Target, a carrier domain-containing protein: MILKEQLISVIYQAIDEVNAVLPPDQQLEKSIHTVLFGESGKLDSLGLVNMIVTTEQKIEENFGIAITLADEKAMSQRNSPFRTVESLAEYIPQLITERQHA

Starting design, an antibody Fv with heavy and light variable domains: VH: EVKLDETGGGLVQPGRPMKLSCVASGFTSSLYIVNWVRQSPEKGLEWVAQILRISILQETYYSDSVKGRFTISRDDSKSSVYLQMNNLRVEDMGIYYCTGLTRRGFYWGQGTSVTVSS VL: DVVMTQTPLSLPVSLGDQASISCRSSQSVPETLLGDSLRWYLQKPGQSPKVLIYKASNRDSGVPDRFSGSGSGTDFTLKISRVEAEDLGVYFCSQESKSRMTFGGGTKLEIK

This is the structural model for those sequences.
Amino acid sequence: MILKEQLISVIYQAIDEVNAVLPPDQQLEKSIHTVLFGESGKLDSLGLVNMIVTTEQKIEENFGIAITLADEKAMSQRNSPFRTVESLAEYIPQLITERQHA
Amino acid sequence: EVKLDETGGGLVQPGRPMKLSCVASGFTSSLYIVNWVRQSPEKGLEWVAQILRISILQETYYSDSVKGRFTISRDDSKSSVYLQMNNLRVEDMGIYYCTGLTRRGFYWGQGTSVTVSS
Amino acid sequence: DVVMTQTPLSLPVSLGDQASISCRSSQSVPETLLGDSLRWYLQKPGQSPKVLIYKASNRDSGVPDRFSGSGSGTDFTLKISRVEAEDLGVYFCSQESKSRMTFGGGTKLEIK
């Protein structure tokens, strides 16, 4: 139902809003390879929180789905879902699927 | 709303360890960032350490004054954050608060007193 | 690190007076979408700090409208339009950036 390309577009919408309050040298590039958080990432802890909350808002606006990306009860043993735009776009469908089968 | 409750303070001799606990209750799924902040008459409010609670992310950060001596950690099954304080010094004495950043606001616990004296 | 300097350190007032407290940062405090880096707190005697203002100017839930915050960049102000007895205590500002927090030194609001 939700394509990876649609999720990447929604993440880019969230990046636009986060960038509006960031200095130019801290702004995020819109690319699937953009590092969001971690080694080489530009976001500090508060910046990551802002990005997560904004992404949740854009998902609800675009798809009508209320989701909590930061839920500590998610039991994935994968690489950090918040490292890159691509890893985040791959994580979201997994989380939606887990909610539907719970 | 989130409520934060600190425990584990008391009297300790210089050079000895102490472990503080912060138990979170209420709507903890949106408790994204937990800090320890301490307060003394001489230094006022002083940030000590931070831990993320964002899915599996639990990145930690420390003030320079405690780096290498203090360790912040979390146990999600107990909705708890800990501060392990090793090699305590007189300058570490004060009231220790845990704080939490949530979607709805920023919250302080009640504090727990740490006295470092020989 | 970002240094937060509060003035005055002590502010004696009569009930009903207007009070003004300044917080100045050593580096520009950025605006944020959520979890604003610039907050004001009140600590009443024997209590932990409580949030009054977030995002420099937004009142936290339940905070009376006699409290107002203003400012941006490096200069921030908290005003109390008509001081009441329940407002007495120590006021702090803080900022959060680069995964760290720093606090102002505090301002004691007390009766003359």
């Amino acid at each position: 139902m939700i394509l990876k390309e649609q999720l990447i577009s929604v993440i880019y919408q969230a990046i636009d809003e986060v960038n509006a309050v960031l200095p130019p040298d801290q702004q995020l590039e819109k690319s699937i390879h953009t590092v969001l958080f971690g080694e080489s990432g530009k976001l500090d802890s508060l910046g990551l929180v802002n990005m997560i909350v904004t992404t949740e808002q854009k998902i609800e606006e675009n798809f009508g789905i209320a989701i909590t990306l930061a839920d500590e009860k998610a039991m994935s043993q994968r690489n950090s879902p918040f490292r890159t735009v691509e890893s985040l776009a791959e994580y979201i469908p997994q989380l939606i699927t887990e909610r539907q089968h719970a | 709303e989130v409520k934060l409750d600190e425990t584990g303070g008391g009297l300790v001799q210089p050079g000895r360890p102490m472990k503080l606990s912060c138990v979170a209750s209420g709507f903890t799924s949106s408790l994204y960032i937990v800090n320890w902040v301490r307060q003394s008459p001489e230094k006022g409010l002083e940030w000590v350490a931070q831990i993320l609670r964002i899915s599996i992310l639990q990145e930690t950060y420390y003030s320079d004054s405690v780096k290498g001596r203090f360790t912040i950690s979390r146990d999600d099954s107990k909705s708890s954050v800990y501060l392990q304080m090793n090699n305590l010094r007189v300058e570490d004495m004060g009231i220790y608060y845990c704080t939490g950043l949530t979607r709805r606001g920023f919250y302080w616990g009640q504090g727990t007193s740490v006295t470092v004296s020989s | 690190d970002v240094v937060m300097t509060q003035t005055p350190l002590s502010l004696p007032v009569s009930l009903g007076d207007q009070a003004s407290i300044s917080c100045r940062s050593s580096q520009s405090v950025p605006e944020t979408l959520l979890g604003d880096s610039l907050r004001w707190y009140l600590q009443k005697p024997g209590q932990s700090p409580k949030v009054l203002i977030y995002k420099a100017s937004n009142r936290d839930s339940g905070v009376p409208d006699r409290f107002s915050g203003s400012g941006s960049g490096t200069d921030f102000t908290l005003k109390i339009s008509r001081v009441e007895a329940e407002d007495l205590g120590v006021y702090f500002c803080s900022q959060e950036s680069k995964s760290r927090m720093t606090f102002g030194g505090g301002t004691k609001l007390e009766i003359k």

The site is a largely helical patch of the target. Its hydrophobic residues include Phe37, Leu48, Val49, Ala70 and Phe82, with polar Ser45 and Asn50 and acidic Asp44, Glu56 and Glu72 among and around them. At the start, heavy CDR-H1 and CDR-H2 cover much of the hydrophobic surface, CDR-H3 reaches Glu56, and the light chain lies along Val21, Asp44, Ser45 and Asn50.

Numbering is sequential along each chain. Binder residues are marked heavy or light, and unmarked residues belong to the target. All structures and binding effects here come from computer prediction, not experiment. Each step is built on and compared with the reference, the leading design at that point.

## Step 1: heavy R103K

What happens when heavy R103K exchanges one basic residue for another in CDR-H3? Predicted binding stays about the same, and the starting design remains the reference. Heavy Arg103 forms a salt bridge with Glu56, and lysine does likewise. Both carry a positive charge on a long, flexible chain, which probably lets either reach the carboxylate.

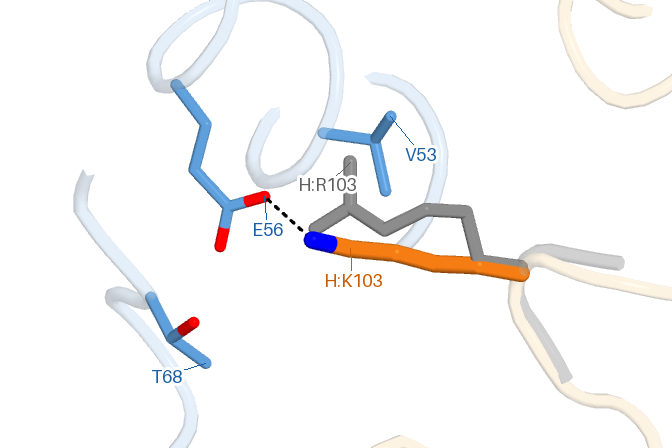
Heavy R103K near target Val53, Glu56 and Thr68, with the old side chain gray, the new one orange and target residues blue. Throughout, dashed lines are the polar contacts of just the one model drawn; the discussion ignores those that don't recur across predictions.

## Step 2: heavy L52H

How does the design respond to heavy L52H, in CDR-H2? It is predicted to bind far worse, so the mutation is dropped. Heavy Leu52 rests against Phe37 and Ser45. With histidine, the complex cannot be placed reliably, so its contacts are unknown. A flat, polar ring may be a poor substitute for a branched hydrocarbon beside Phe37.

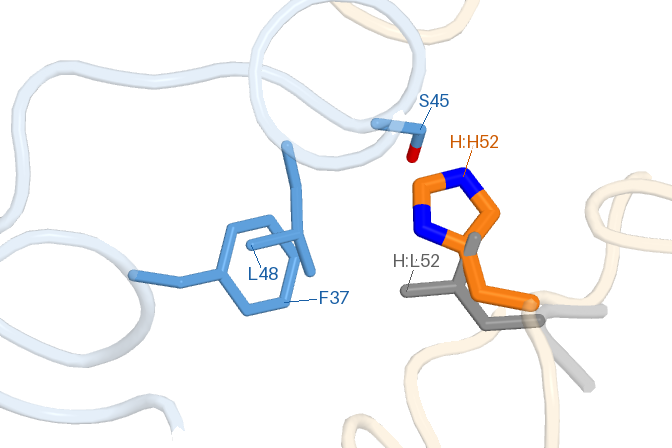
Heavy L52H, with the variant laid onto the earlier design's pose, beside target Phe37, Ser45 and Leu48.

## Step 3: heavy S55G

What follows when heavy S55G removes a side chain from CDR-H2? The variant is predicted to bind better and becomes the reference. Heavy Ser55 touches Ala70 and Phe82 and makes a backbone-to-backbone hydrogen bond with Ala70. Glycine keeps only that bond.

Elsewhere, heavy Ser30 and heavy Tyr32 gain hydrogen bonds to Asp71, and the tyrosine also leans against it, while heavy Tyr32 and light Leu34 leave Val53. Glycine's small size and backbone freedom may let the binder settle differently against the target.

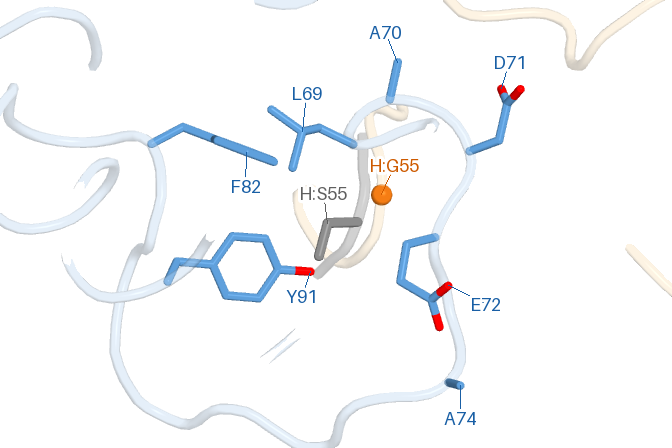
Heavy S55G with nearby target residues, including Ala70, Asp71 and Phe82.

## Step 4: heavy I56S

Next door, what does heavy I56S do by making a hydrophobic residue small and polar? Predicted binding hardly moves, and the reference stands. Heavy Ile56 lies against Lys73 and Pro81. Serine instead touches Met75, bonds backbone to backbone with Ala74, and hydrogen-bonds to the backbone of Gln77.

Heavy Leu57 gains Ser80, but heavy Ser30 and heavy Tyr32 lose Asp71. The gains and losses may cancel, and this position does not appear to need a large hydrophobic group.

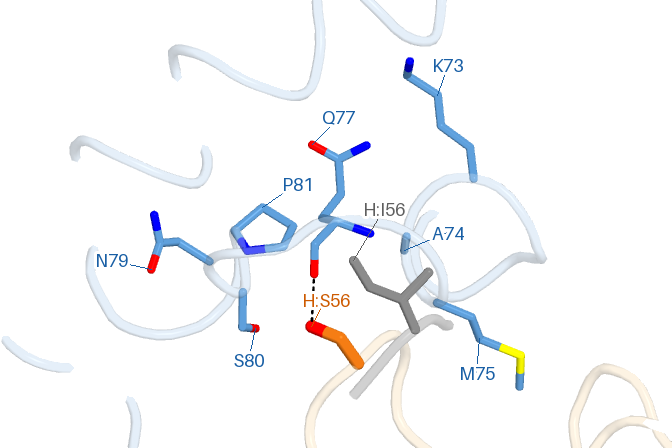
Heavy I56S beside target Lys73, Ala74, Met75, Gln77 and Pro81.

## Step 5: heavy L57P

What is the effect of heavy L57P, one residue further along CDR-H2? This design is predicted to bind worse and is set aside. Heavy Leu57 reaches the rings of Phe37 and Phe82, whereas proline holds no lasting contact with the target. New contacts with Val53 and Met75 appear elsewhere, and heavy Ser30 and heavy Tyr32 leave Asp71. Proline is shorter and restricts the backbone, and either property could cost the hydrophobic fit.

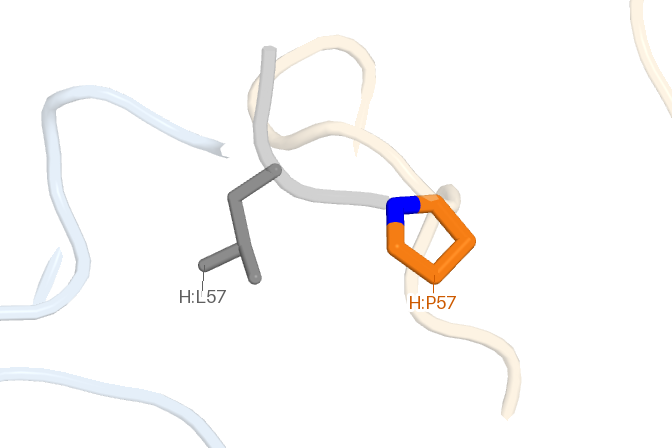
Heavy L57P, with the old binder laid onto the new pose and no target residue close enough to be drawn.

## Step 6: heavy R103S

Back in CDR-H3, how does heavy R103S, a short neutral replacement, fare? Far worse binding is predicted, and the reference is unchanged. In this reference, heavy Arg103 forms salt bridges with both Glu56 and Asp71. Serine keeps no stable contact, and heavy Ser30 and heavy Tyr32 also lose Asp71. Serine lacks both the charge and the reach of lysine, so this step cannot say which matters more.

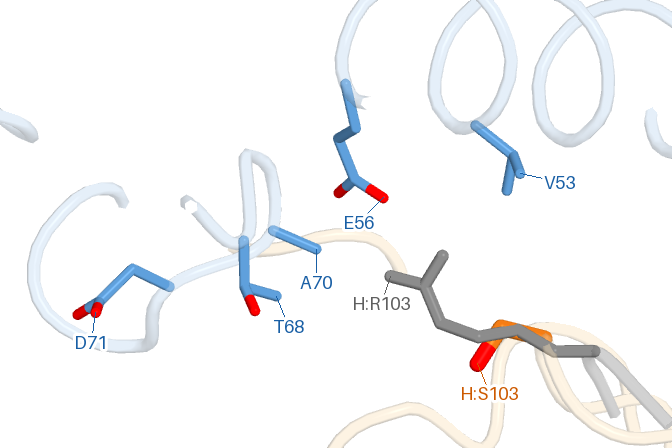
Heavy R103S with target residues including Val53, Glu56 and Asp71.

## Step 7: heavy Y32P

What does heavy Y32P bring to CDR-H1? The variant is predicted to bind far worse and is discarded. Heavy Tyr32 spreads across Val49, Ala70 and Asp71, hydrogen-bonding to the last. Proline retains only Val49.

Heavy Arg103 also loses Asp71. Heavy Arg53 gains a salt bridge with Glu72, but heavy Asp76 comes close to that same negative charge. Tyrosine's ring and hydroxyl seem suited to this border between hydrophobic and acidic surface, though proline may also distort the loop.

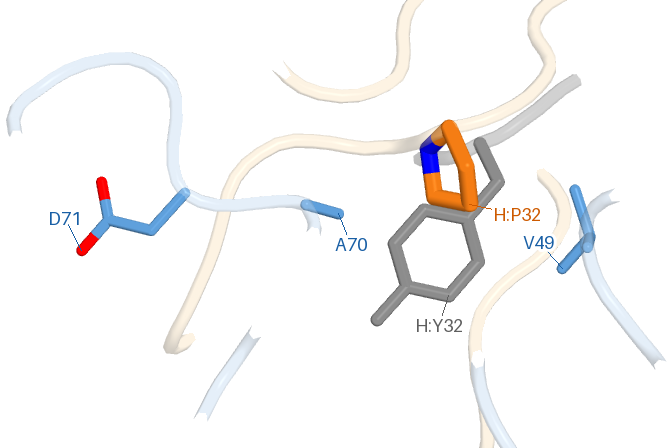
Heavy Y32P beside target Val49, Ala70 and Asp71.

## Step 8: light E96V

Turning to CDR-L3, what comes of replacing an acid with a hydrophobic residue in light E96V? It is predicted to bind worse, so the glutamate stays. Light Glu96 only grazes Leu46, and valine makes no persistent contact. Light Ser99 even gains a backbone hydrogen bond to Asp44. These small changes do not explain the decline.

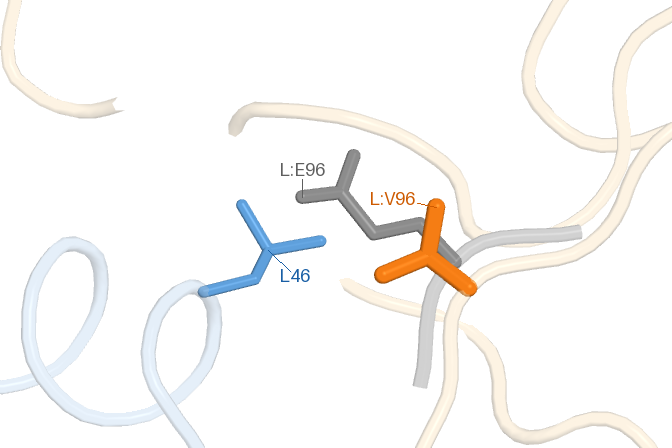
Light E96V near target Leu46.

## Step 9: heavy R103Y

How does an aromatic residue with a hydroxyl perform in CDR-H3, as heavy R103Y? The design is predicted to bind far worse and is not kept. The salt bridges to Glu56 and Asp71 vanish, and tyrosine finds no regular partner. Heavy Ser30 and heavy Tyr32 lose Asp71 too. Since tyrosine is much longer than serine, size alone seems unable to replace the charge.

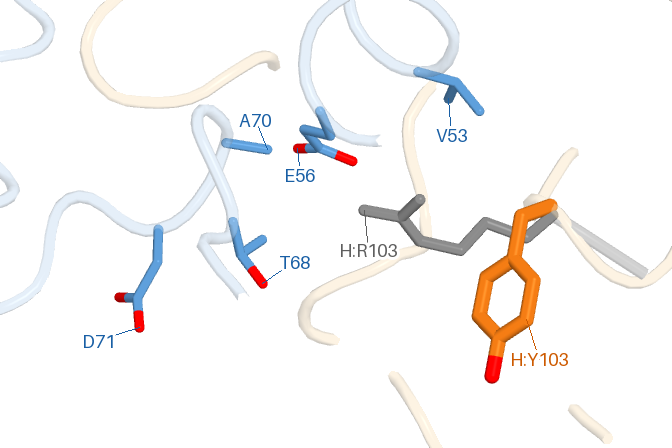
Heavy R103Y with target residues including Glu56, Thr68 and Asp71.

## Step 10: light S97P

What happens when light S97P constrains the backbone of CDR-L3? Worse binding is predicted, and the reference holds. Light Ser97 just brushes Asp44, while proline stays out of lasting contact. The heavy chain gains contacts with Met75 and Ser80, while heavy Ser30 and heavy Tyr32 leave Asp71. So faint a local contact explains little, and an altered loop shape is only a possibility.

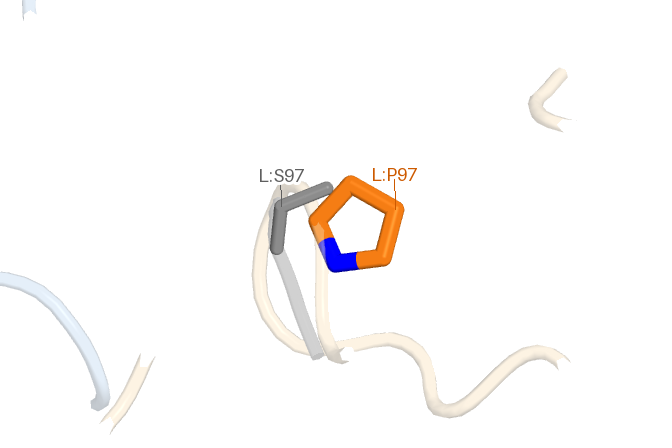
Light S97P, with the old binder laid onto the new pose and no target residue near enough to be drawn.

## Step 11: heavy R103W

What about heavy R103W, which puts the largest aromatic side chain in CDR-H3? It is predicted to bind far worse, and arginine is retained. Tryptophan does reach the target, resting on Val53, but cannot form the salt bridges to Glu56 and Asp71. Heavy Ser30 and heavy Tyr32 again lose Asp71. With serine, tyrosine and tryptophan all costly and lysine tolerated, positive charge is the likeliest requirement.

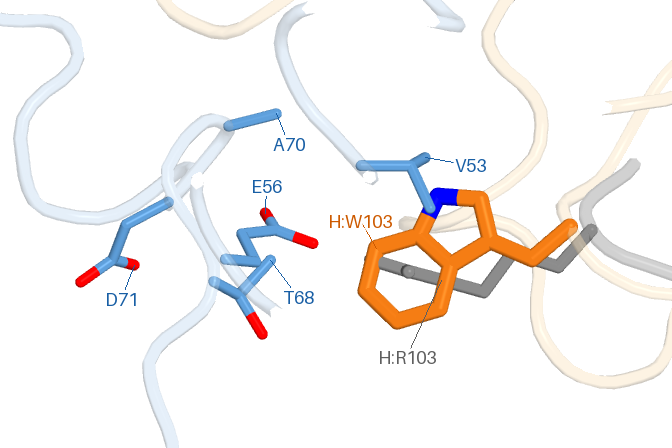
Heavy R103W beside target Val53, Glu56 and Asp71.

## Step 12: light L33P/S99H

How do mutations in CDR-L1 and CDR-L3 combine in light L33P/S99H? The pair is predicted to bind worse, and neither is carried forward from this step. Light Leu33 touches Glu17 and Val21, whereas proline sits against Asn50. Histidine preserves the hydrogen bonds of light Ser99 to Ser45, including its backbone, and adds contact with Phe37 and Asp44.

Meanwhile, heavy Ser30 and heavy Tyr32 lose Asp71, and heavy Asp76 approaches the like-charged Glu72. That repulsion may contribute, but neither mutation can be blamed individually.

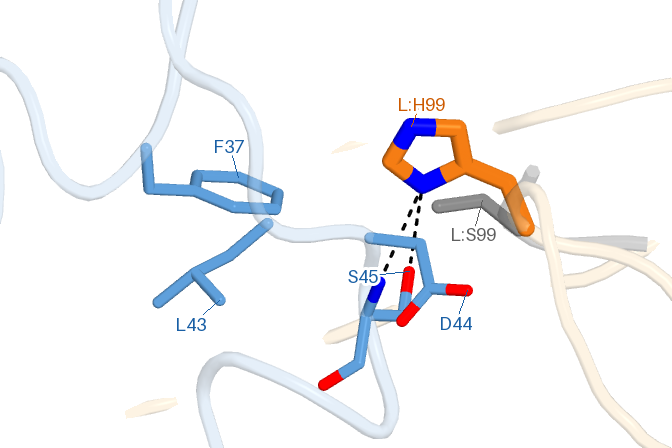
Light S99H beside target Phe37, Leu43, Asp44 and Ser45.

## Step 13: heavy I33F

What does a larger hydrophobic residue do in CDR-H1, through heavy I33F? This variant is predicted to bind worse and is left behind. Heavy Ile33 nestles against Ser45, Leu46 and Val49, and phenylalanine loses Leu46 despite its size. Heavy Ile56 gains contacts around Ser80, while heavy Ser30 and heavy Tyr32 leave Asp71. A compact, branched side chain probably fits this helical surface more closely than a rigid ring.

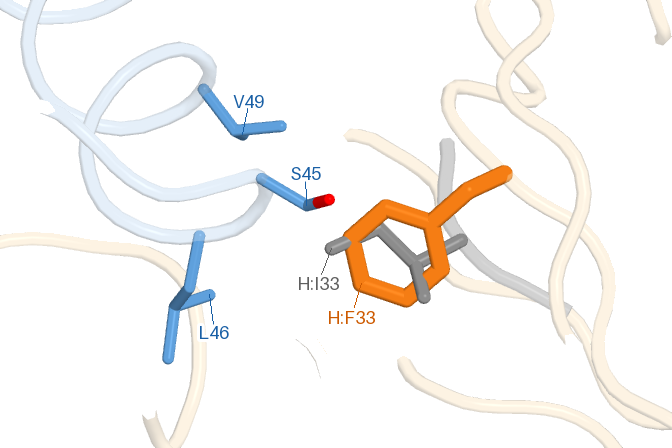
Heavy I33F beside target Ser45, Leu46 and Val49.

## Step 14: heavy I56T/light L33P

What results from changing both chains with heavy I56T/light L33P? The combination is predicted to bind better and becomes the reference. Heavy Thr56 touches Met75 in place of isoleucine's Lys73 and Pro81, and light Pro33 again trades Glu17 and Val21 for Asn50.

Light Thr32 gains a hydrogen bond to Asn50, light Glu96 rests against Leu46, and heavy Leu57 reaches Ser80. A closer light-chain fit may help, but neither mutation is tested alone, so the credit belongs to the pair. Heavy Ser30 and heavy Tyr32 lose Asp71 here too, so that loss alone does not decide an outcome.

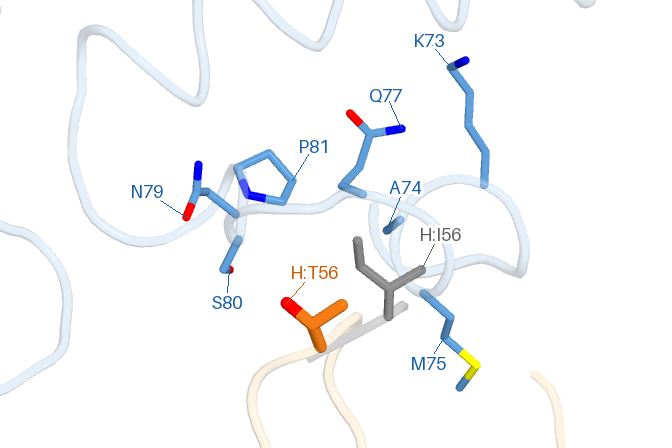
Heavy I56T beside target residues including Lys73, Ala74, Met75 and Pro81.

## Step 15: light T32Y

What changes when light T32Y places an aromatic ring in CDR-L1? The design is predicted to bind better, and it takes over as the reference. Light Thr32 touches and hydrogen-bonds to Asn50. Tyrosine gives up the bond but spans Val21, Leu46, Gly47 and Asn50. Because Gly47 has no side chain, it plausibly leaves room for a ring between hydrophobic neighbors. Heavy Tyr32 also recovers its hydrogen bond to Asp71, and heavy Ile33 gains contact with Leu46.

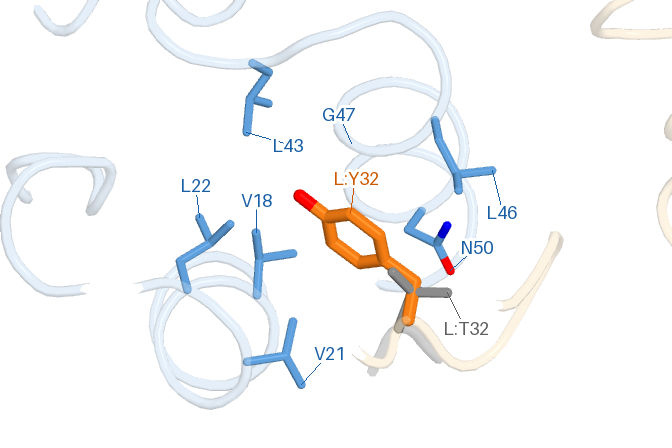
Light T32Y with target residues including Val21, Leu46, Gly47 and Asn50.

## What this target wants

The best design carries heavy S55G/I56T and light T32Y/L33P. It is predicted to bind far better than the start, with a confidently modelled interface.

Its sequence is: VH: EVKLDETGGGLVQPGRPMKLSCVASGFTSSLYIVNWVRQSPEKGLEWVAQILRIGTLQETYYSDSVKGRFTISRDDSKSSVYLQMNNLRVEDMGIYYCTGLTRRGFYWGQGTSVTVSS VL: DVVMTQTPLSLPVSLGDQASISCRSSQSVPEYPLGDSLRWYLQKPGQSPKVLIYKASNRDSGVPDRFSGSGSGTDFTLKISRVEAEDLGVYFCSQESKSRMTFGGGTKLEIK

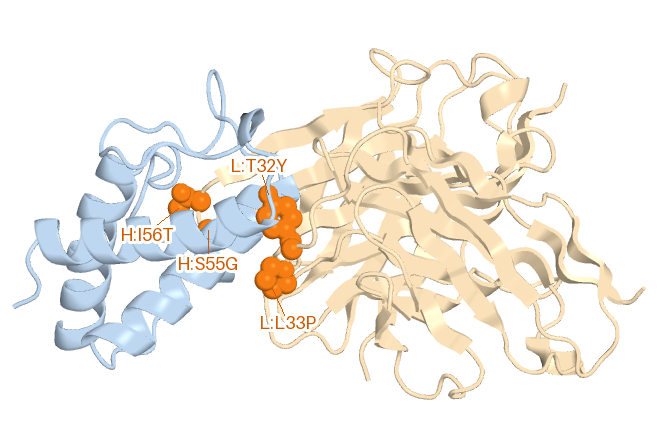
The whole final complex, with the target pale blue, the binder pale orange and side chains that differ from the start shown as orange spheres.

The predictions favor a positive charge at heavy 103, facing Glu56 and Asp71. They favor aliphatic side chains on the hydrophobic center: heavy Leu52 and heavy Leu57 at Phe37, and heavy Ile33 at Leu46 and Val49. Tyrosine suits position 32 in both chains, meeting Val49, Ala70 and Asp71 from the heavy side and Val21, Leu46 and Gly47 from the light side.

Glycine is preferred to serine at heavy 55, where the backbone bonds to Ala70. Heavy 56 tolerates a small polar residue, although threonine there is supported only together with light Pro33. Hydrogen bonds from heavy Gln50 and light Ser99 to Ser45, light Lys98 to Asp44 and light Leu34 to Asn50 appear in both the starting and final models, but their individual value is untested.

The predictions argue against neutral residues at heavy 103, histidine at heavy 52, phenylalanine at heavy 33, valine at light 96, and proline at heavy 32, heavy 57 or light 97.